# Mutating a helical minibinder against a peptidyl-prolyl isomerase

The target was a peptidyl-prolyl cis-trans isomerase, an enzyme that speeds rotation about the peptide bond preceding proline.

Target sequence: MFATLHTTAGDIRIELYPNHAPTTVANFVGLAKGTKEWTDPATGAKRTDSLYAGTVFHRVIEGFMIQGGDPLGTGRGGPGYNFDDEIHPELGFSEPYLLAMANAGKRLDPVTGKVGGTNGSQFFISVAPTTWLNGKHTIFGKVADDASRAVVDAIATSPTRPGDRPVQDVVIESVEIED

Starting binder sequence: QDNYDFNMPPKQKKFRRDFLRGEVADLEERIAEYEREARELENSGGAEKYREAIEVVREEVEQREYFIDMAR

Predicted starting complex, target first:
Amino acid sequence: MFATLHTTAGDIRIELYPNHAPTTVANFVGLAKGTKEWTDPATGAKRTDSLYAGTVFHRVIEGFMIQGGDPLGTGRGGPGYNFDDEIHPELGFSEPYLLAMANAGKRLDPVTGKVGGTNGSQFFISVAPTTWLNGKHTIFGKVADDASRAVVDAIATSPTRPGDRPVQDVVIESVEIED
Amino acid sequence: QDNYDFNMPPKQKKFRRDFLRGEVADLEERIAEYEREARELENSGGAEKYREAIEVVREEVEQREYFIDMAR
């Protein structure tokens, strides 16, 4: 199973891990295809179109990672729901160019009264080993080829302003899923 | 052992510490928010969920502080 991010900086082809992170992959694919309902954080409206189309890599840090997938484009948004981490014992951040979920640690859900993960729509692609993230972020894929890794590197080294935002937006124009 | 930490350049170690310290600050603010909620609910019920959440978030702070110490 593969996803291709068609970006203004080029294409990023990613191998997804549906057997290691089934819930996370299903969420990502559903938001990418527009087959999973989400709540627009800007309006409160329920939507069923692609969440990721038109989003940016709002935070890039050279030597670390590129982060995107926020419908607000700020790092403070998400799809209107949270879900738990899927930490697989076989996966760790010992290699670069992994696809993983961004999160804000554990949070109380005041409706259910339960403390759970804060995975939503935001993800990152690493450009270096980040073993200090082991056990804290769900890994759900990897960049599939050298051409795609070069696009990730170009994004990660782009000029940024305070807050690590690219001076010129890098836009995810669409996401293509291949079974 | 595939421990990247043994070969990490000093600039990347400082970045890792600064990044994790930022996360600790955010988590400590979340704990403070939960402490306020628990106090407001002290005699009406519902405070125990916030106290349990504080314990979970404190564990996450401790884990990040562990990695801060390893980044020396």
């Amino acid at each position: 199973m593969f996803a291709t991010l068609h970006t203004t900086a080029g294409d990023i082809r990613i191998e997804l891990y549906p057997n290691h992170a089934p819930t996370t992959v299903a969420n990502f694919v559903g938001l990418a295809k527009g087959t999973k309902e989400w709540t627009d954080p800007a309006t409160g409206a329920k939507r069923t179109d692609s969440l990721y189309a038109g989003t940016v890599f709002h935070r890039v840090i050279e030597g670390f990672m590129i982060q995107g997938g926020d419908p607000l484009g700020t790092g403070r948004g998400g799809p209107g729901y949270n879900f738990d981490d899927e930490i697989h014992p076989e996966l760790g951040f010992s290699e670069p160019y992994l696809l993983a979920m961004a999160n804000a640690g554990k949070r109380l859900d005041p409706v259910t009264g339960k403390v759970g993960g804060t995975n939503g729509s935001q993800f990152f692609i690493s450009v270096a080993p980040t073993t200090w993230l082991n056990g804290k972020h769900t890994i759900f894929g990897k960049v599939a080829d050298d051409a795609s890794r070069a696009v990730v590197d170009a994004i990660a080294t782009s000029p940024t302003r305070p807050g690590d935002r690219p001076v010129q937006d890098v836009v995810i124009e669409s996401v293509e899923i291949e079974d | 052992q595939d421990n990247y930490d043994f070969n990490m350049p000093p600039k990347q170690k400082k970045f890792r510490r600064d990044f994790l310290r930022g996360e600790v600050a955010d988590l400590e603010e979340r704990i403070a928010e939960y402490e306020r909620e628990a106090r407001e609910l002290e005699n009406s019920g519902g405070a125990e969920k916030y106290r349990e959440a504080i314990e979970v978030v404190r564990e996450e702070v401790e884990q990040r502080e562990y990695f801060i110490d390893m980044a020396r």

The site on the target included a largely hydrophobic patch formed by I61, F64 and W132, with K136 nearby, and a stretch of loop and strand from A104 to V115. The 72-residue binder met it with an N-terminal loop and two helices.

In each round, a variant was made from the incumbent, the best design so far, and compared with it. All structures and binding effects described here were computed, and would need experiments to confirm them.

## Round 1: F19→N and R30→K

With F19→N and R30→K together, predicted binding deteriorated sharply. In the binder's first helix, F19 had rested against target F64, while R30 had hydrogen-bonded to the backbone of target A104 and K106. The variant could not be placed reliably on the target. Asparagine lacks an aromatic face and lysine lacks arginine's branched group of hydrogen-bond donors, so either mutation could have been responsible. The starting design remained the incumbent.

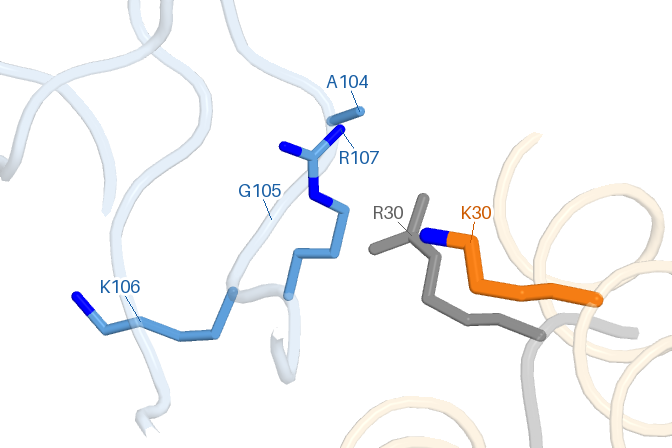
Binder R30→K beside target A104, G105, K106 and R107, with the old side chain gray, the new one orange and target residues blue. These views use one predicted model apiece and draw its polar contacts as dashes; a bond that most other predictions lack is treated as absent in the text.

## Round 2: Y50→E

Introduced into the incumbent, Y50→E produced a loss in predicted binding and was dropped. Both side chains at this second-helix position lay against target L108. The contact survived, but a charged glutamate was probably a poorer partner for leucine than a broad aromatic ring.

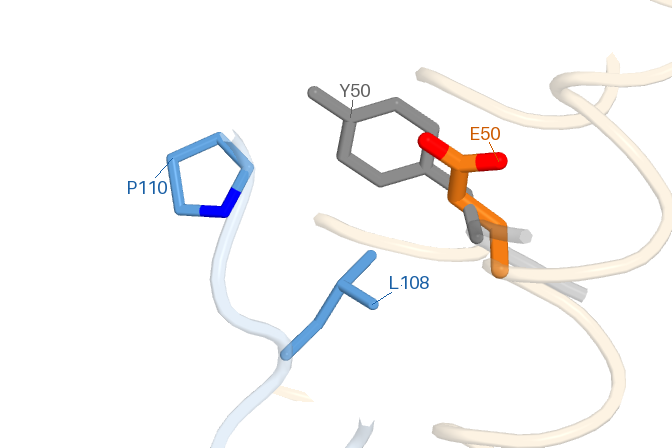
Binder Y50→E beside target L108 and P110.

## Round 3: R64→K

The effect of R64→K was a large reduction in modelled target engagement. Binder R64, in the second helix, had lain against target K136, whereas the lysine variant had no dependable binding geometry. Because the charge was conserved, arginine's reach or its flat guanidinium group may have mattered. Arginine stayed.

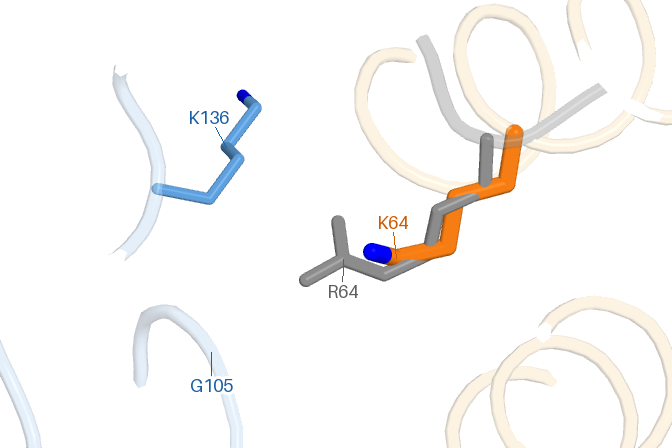
Binder R64→K near target G105 and K136.

## Round 4: F19→W

The F19→W variant was predicted to bind about as well as the incumbent and was not adopted. The larger ring kept the contact with target F64 and also reached target R59 and I61. This position evidently had room for another aromatic residue, although the extra surface brought no clear benefit.

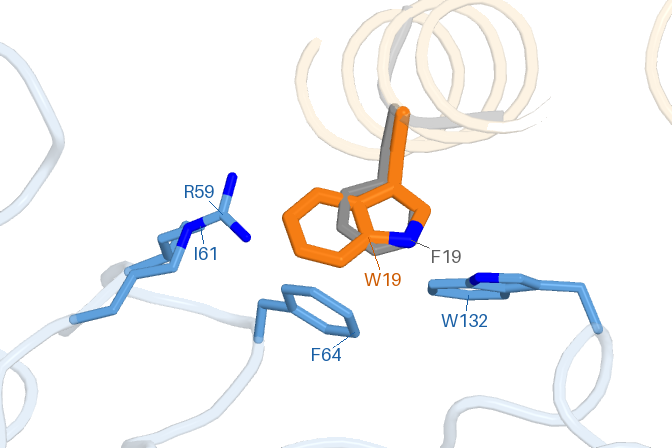
Binder F19→W among target R59, I61, F64 and W132.

## Round 5: L27→A

After L27→A, the complex was expected to form far less readily. Binder L27, in the first helix, had only grazed target A104, and alanine made no consistent contact. Binder E60, on the other helix, also lost its packing against target G105 and K106. Leucine, which was retained, may therefore have braced the helices so that other residues could meet the target.

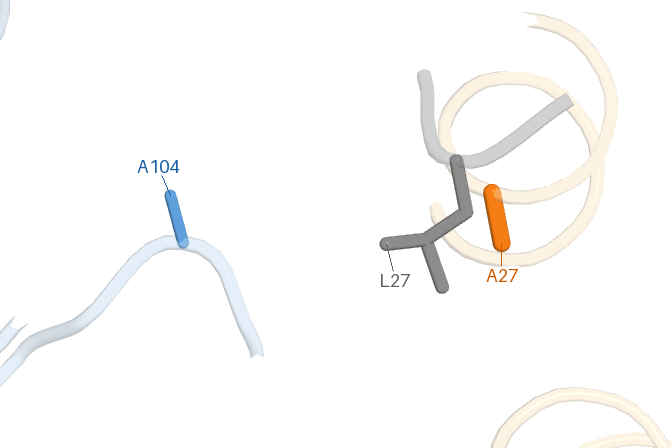
Binder L27→A near target A104.

## Round 6: R30→H

As a result of R30→H, predicted affinity fell steeply. Binder R30 had hydrogen-bonded to the backbone of target A104 and K106, despite sitting near the like charge of target R107. Histidine instead leaned on that arginine and hydrogen-bonded to it. The backbone bonds were apparently worth more than the new contact and any relief of repulsion, and the incumbent stood.

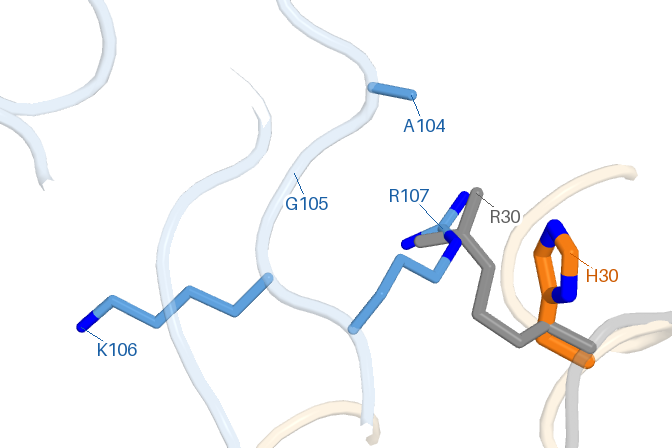
Binder R30→H beside target A104, G105, K106 and R107.

## Round 7: Y34→W

With Y34→W, computed binding deteriorated greatly, and the mutation was discarded. Binder Y34, in the first helix, had both touched target L108 and hydrogen-bonded to its backbone. No reliable arrangement emerged for the variant. Tryptophan is bulkier and lacks the hydroxyl, so it plausibly could not do both jobs.

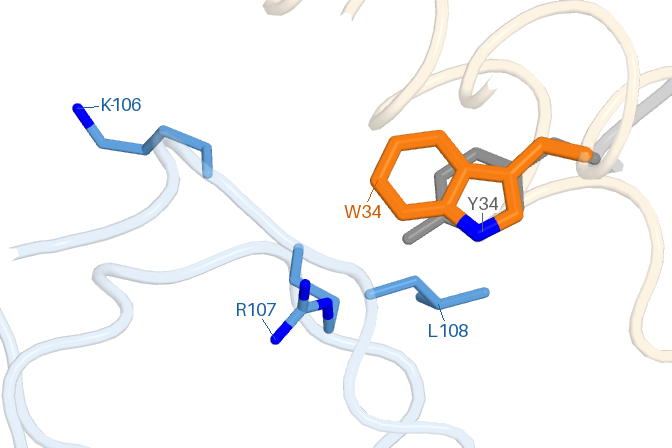
Binder Y34→W, superimposed on the earlier design's pose, beside target K106, R107 and L108.

## Round 8: Q63→E

Placed in the incumbent, Q63→E produced no net change in predicted binding and was not kept. Glutamine in the binder's second helix had rested on target K136, which glutamate only brushed. An opposite charge beside a lysine can look attractive, but no salt bridge appeared in the model.

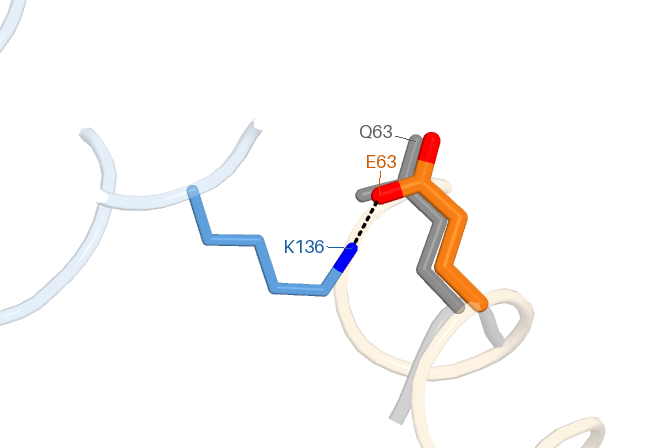
Binder Q63→E near target K136.

## Round 9: F15→I

The effect of F15→I was a large improvement in modelled engagement. Phenylalanine in the binder's first helix had contacted target I61 and F64, while isoleucine lay against target G63 and F64. Glycine leaves its backbone exposed, and a compact, branched hydrophobe may have fitted that surface better than a rigid ring. This variant became the incumbent.

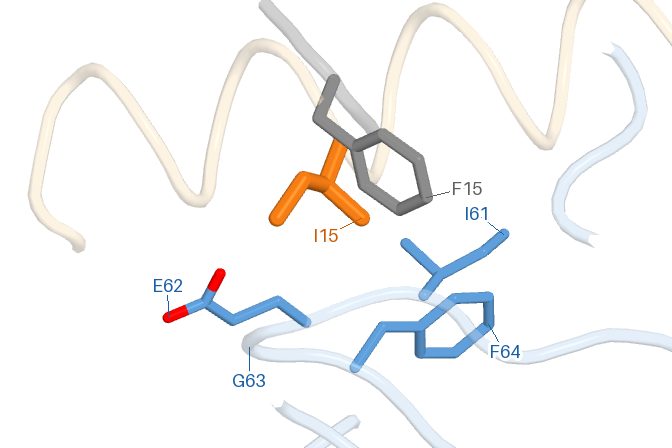
Binder F15→I beside target I61, E62, G63 and F64.

## Round 10: R16→L

The R16→L variant was predicted to bind far worse and was set aside. Leucine, like arginine at this first-helix position, touched target W132, but the binder shifted. Binder Y4 and I15 gained contact with W132, and Y4 hydrogen-bonded to target K136. Meanwhile, binder F19, L20 and Y34 lost their packing against target R59, W132 and L108, respectively. The cost probably lay in this wider rearrangement.

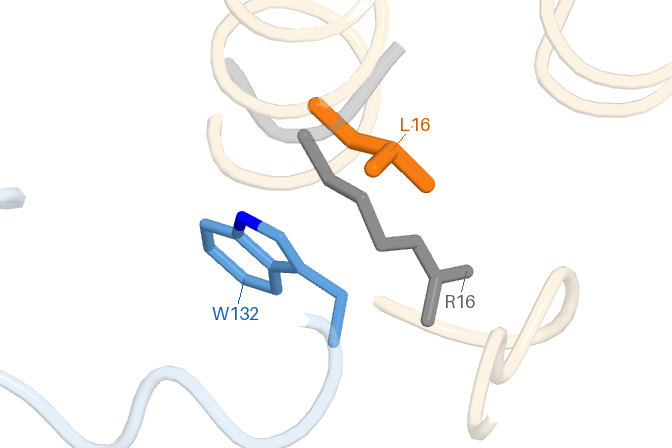
Binder R16→L beside target W132.

## Round 11: R16→A

After R16→A, the complex was expected to form more readily. Alanine still touched target W132, and the binder's N-terminal loop made new contacts: Y4 met target N134, M8 met target W132, and the D5 backbone hydrogen-bonded to target T131. Leucine had also removed the charge, so alanine's small size was the likelier explanation, perhaps by letting the loop approach. The new incumbent carried F15→I and R16→A.

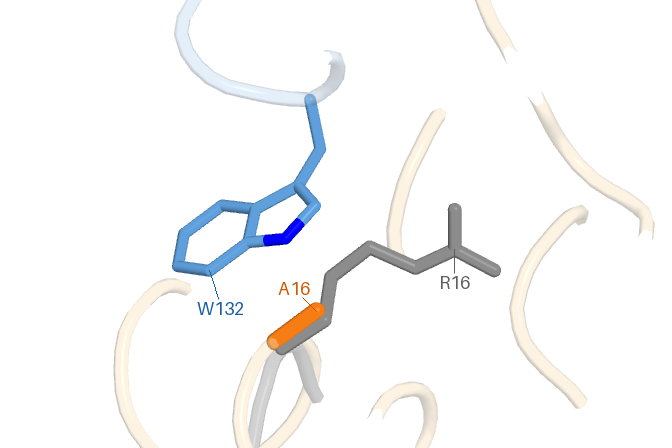
Binder R16→A beside target W132.

## Round 12: D5→T

Following D5→T, predicted affinity held. Aspartate in the binder's loop had hydrogen-bonded to target T131 through its backbone, and threonine also bonded to that residue. Binder D2 gained contact with target T131, while binder Y4 exchanged target N134 for P129. These adjustments seemed to balance, and the incumbent was unchanged.

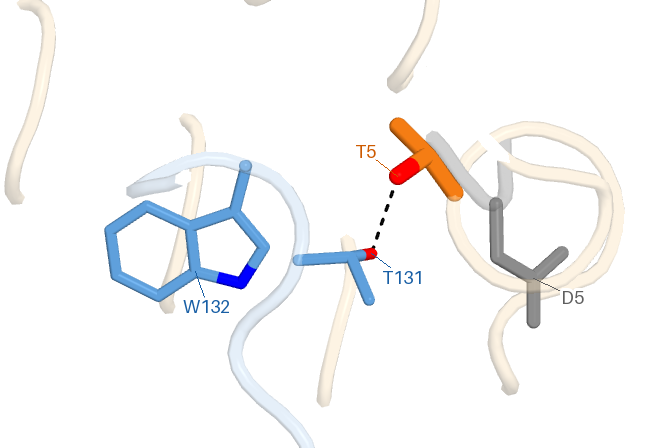
Binder D5→T near target T131 and W132.

## Round 13: D2→P and F67→I

With D2→P and F67→I together, predicted binding improved. In the binder's loop, D2 had lacked a consistent partner, whereas proline settled against target N134. In the second helix, F67 had by now been lying against target K136, and isoleucine met target W132 instead. Binder Y4 also gained contact with W132 and a hydrogen bond to K136, and binder D5 nestled against target T131.

Proline may have stiffened the loop, and isoleucine may have suited the tryptophan ring, but neither mutation was tested alone. Both passed into the incumbent.

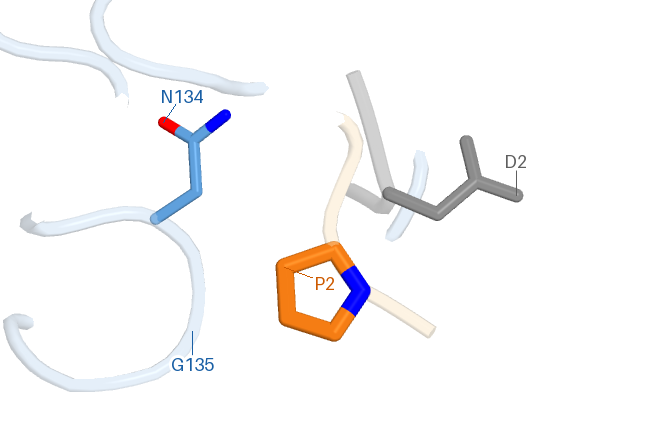
Binder D2→P beside target N134 and G135.

## Round 14: E60→D

Introduced into this incumbent, E60→D produced no net change in computed binding and was not carried forward. Glutamate in the binder's second helix had lain along target G105 and K106 and hydrogen-bonded to the K106 backbone. The shorter aspartate kept only the hydrogen bond, suggesting that this packing was dispensable by itself.

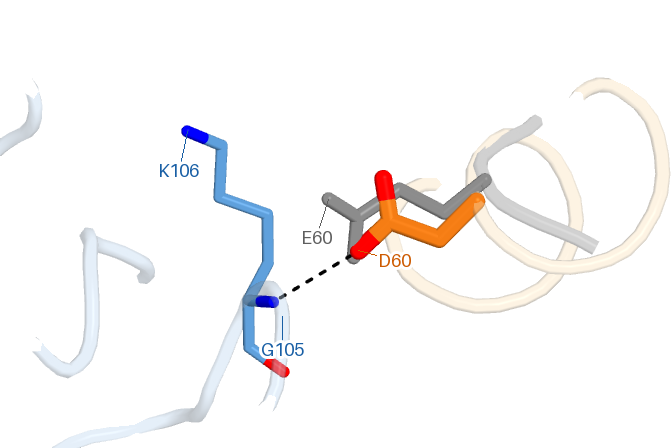
Binder E60→D beside target G105 and K106.

## Round 15: K49→V

Modelled engagement with K49→V was comparable to that of the incumbent, which stayed in place. Binder K49, in the second helix, had touched target L108 and hydrogen-bonded to the backbone of target P110. Valine gave up that bond but contacted target L108 and G113, possibly an even trade of polar for nonpolar interaction.

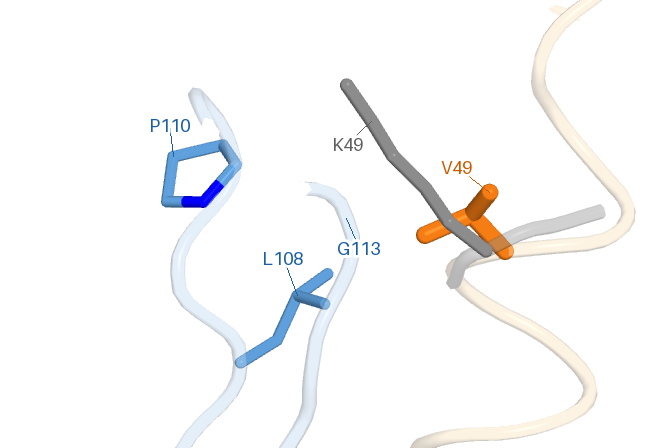
Binder K49→V among target L108, P110 and G113.

## Round 16: K49→N

The K49→N variant was predicted to bind about the same, so lysine remained. Asparagine likewise lost the bond to target P110 and touched target L108 and G113, while binder A53 lost contact with L108. Similar results for charged, nonpolar and neutral polar residues pointed to a tolerant position.

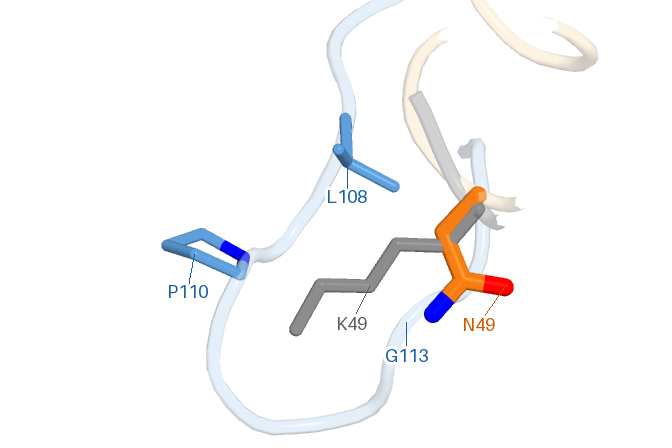
Binder K49→N among target L108, P110 and G113.

## Round 17: A53→F

As a result of A53→F, predicted affinity decreased. Alanine in the binder's second helix had touched only target L108, whereas phenylalanine spread across target K106, R107, L108 and V115. However, binder K49 lost its interactions with target L108 and P110, and binder V56 parted from target K106. The ring probably gained its contacts by displacing its neighbours, and it was not kept.

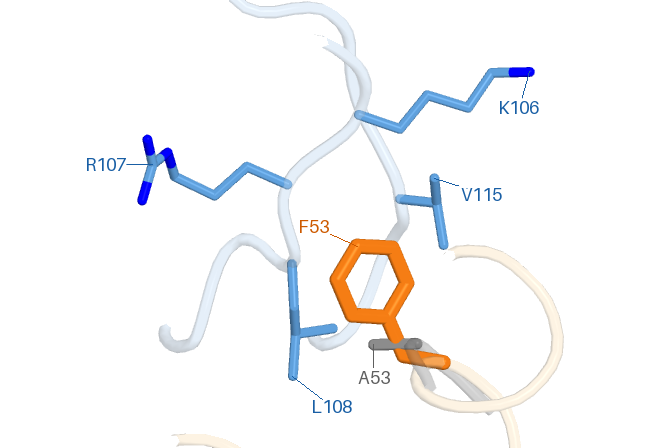
Binder A53→F among target K106, R107, L108 and V115.

## The final design

The best design overall was the incumbent from round 13, which carried D2→P, F15→I, R16→A and F67→I. It was predicted to bind far better than the starting design, and its interface was modelled with confidence.

Final binder sequence: QPNYDFNMPPKQKKIARDFLRGEVADLEERIAEYEREARELENSGGAEKYREAIEVVREEVEQREYIIDMAR

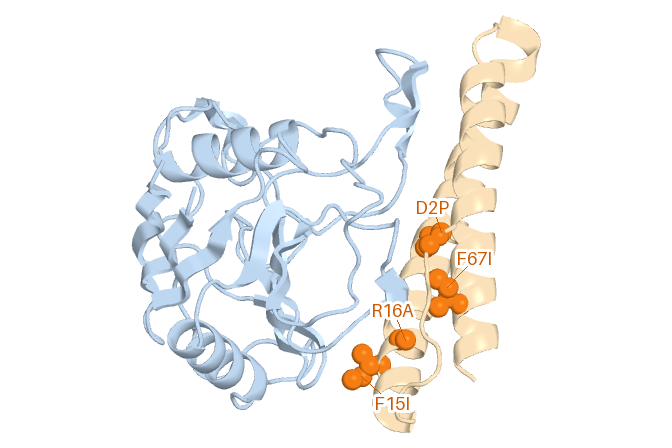
The whole final complex, with the target pale blue, the binder pale orange and the side chains that differ from the start as orange spheres.

## What this target wants from a binder

Around target F64 and W132, the predictions favored hydrophobic side chains of carefully matched size: isoleucine at binder position 15, alanine at 16 and an aromatic ring at 19. Binder M8, L20 and I67 also gathered around the tryptophan, while the N-terminal loop reached target T131, N134 and K136. Binder P2 and I67 were supported only as a pair.

Along target A104 to L108, the predictions favored side chains able to hydrogen-bond to the backbone: arginine at binder position 30, tyrosine at 34 and either acidic residue at 60. They also favored keeping binder Y50 and the small A53 against target L108, binder R64 against target K136, and binder L27 as a likely internal support. Binder positions 5, 49 and 63 tolerated the alternatives tried.

The changes to avoid in the binder, according to the models, were leucine at 16, a bulky ring at 53, an acid at 50 and a trimmed side chain at 27. Even the seemingly conservative R30→H, Y34→W and R64→K carried large predicted costs, which suggested that reach and shape mattered more at those positions than broad chemical class.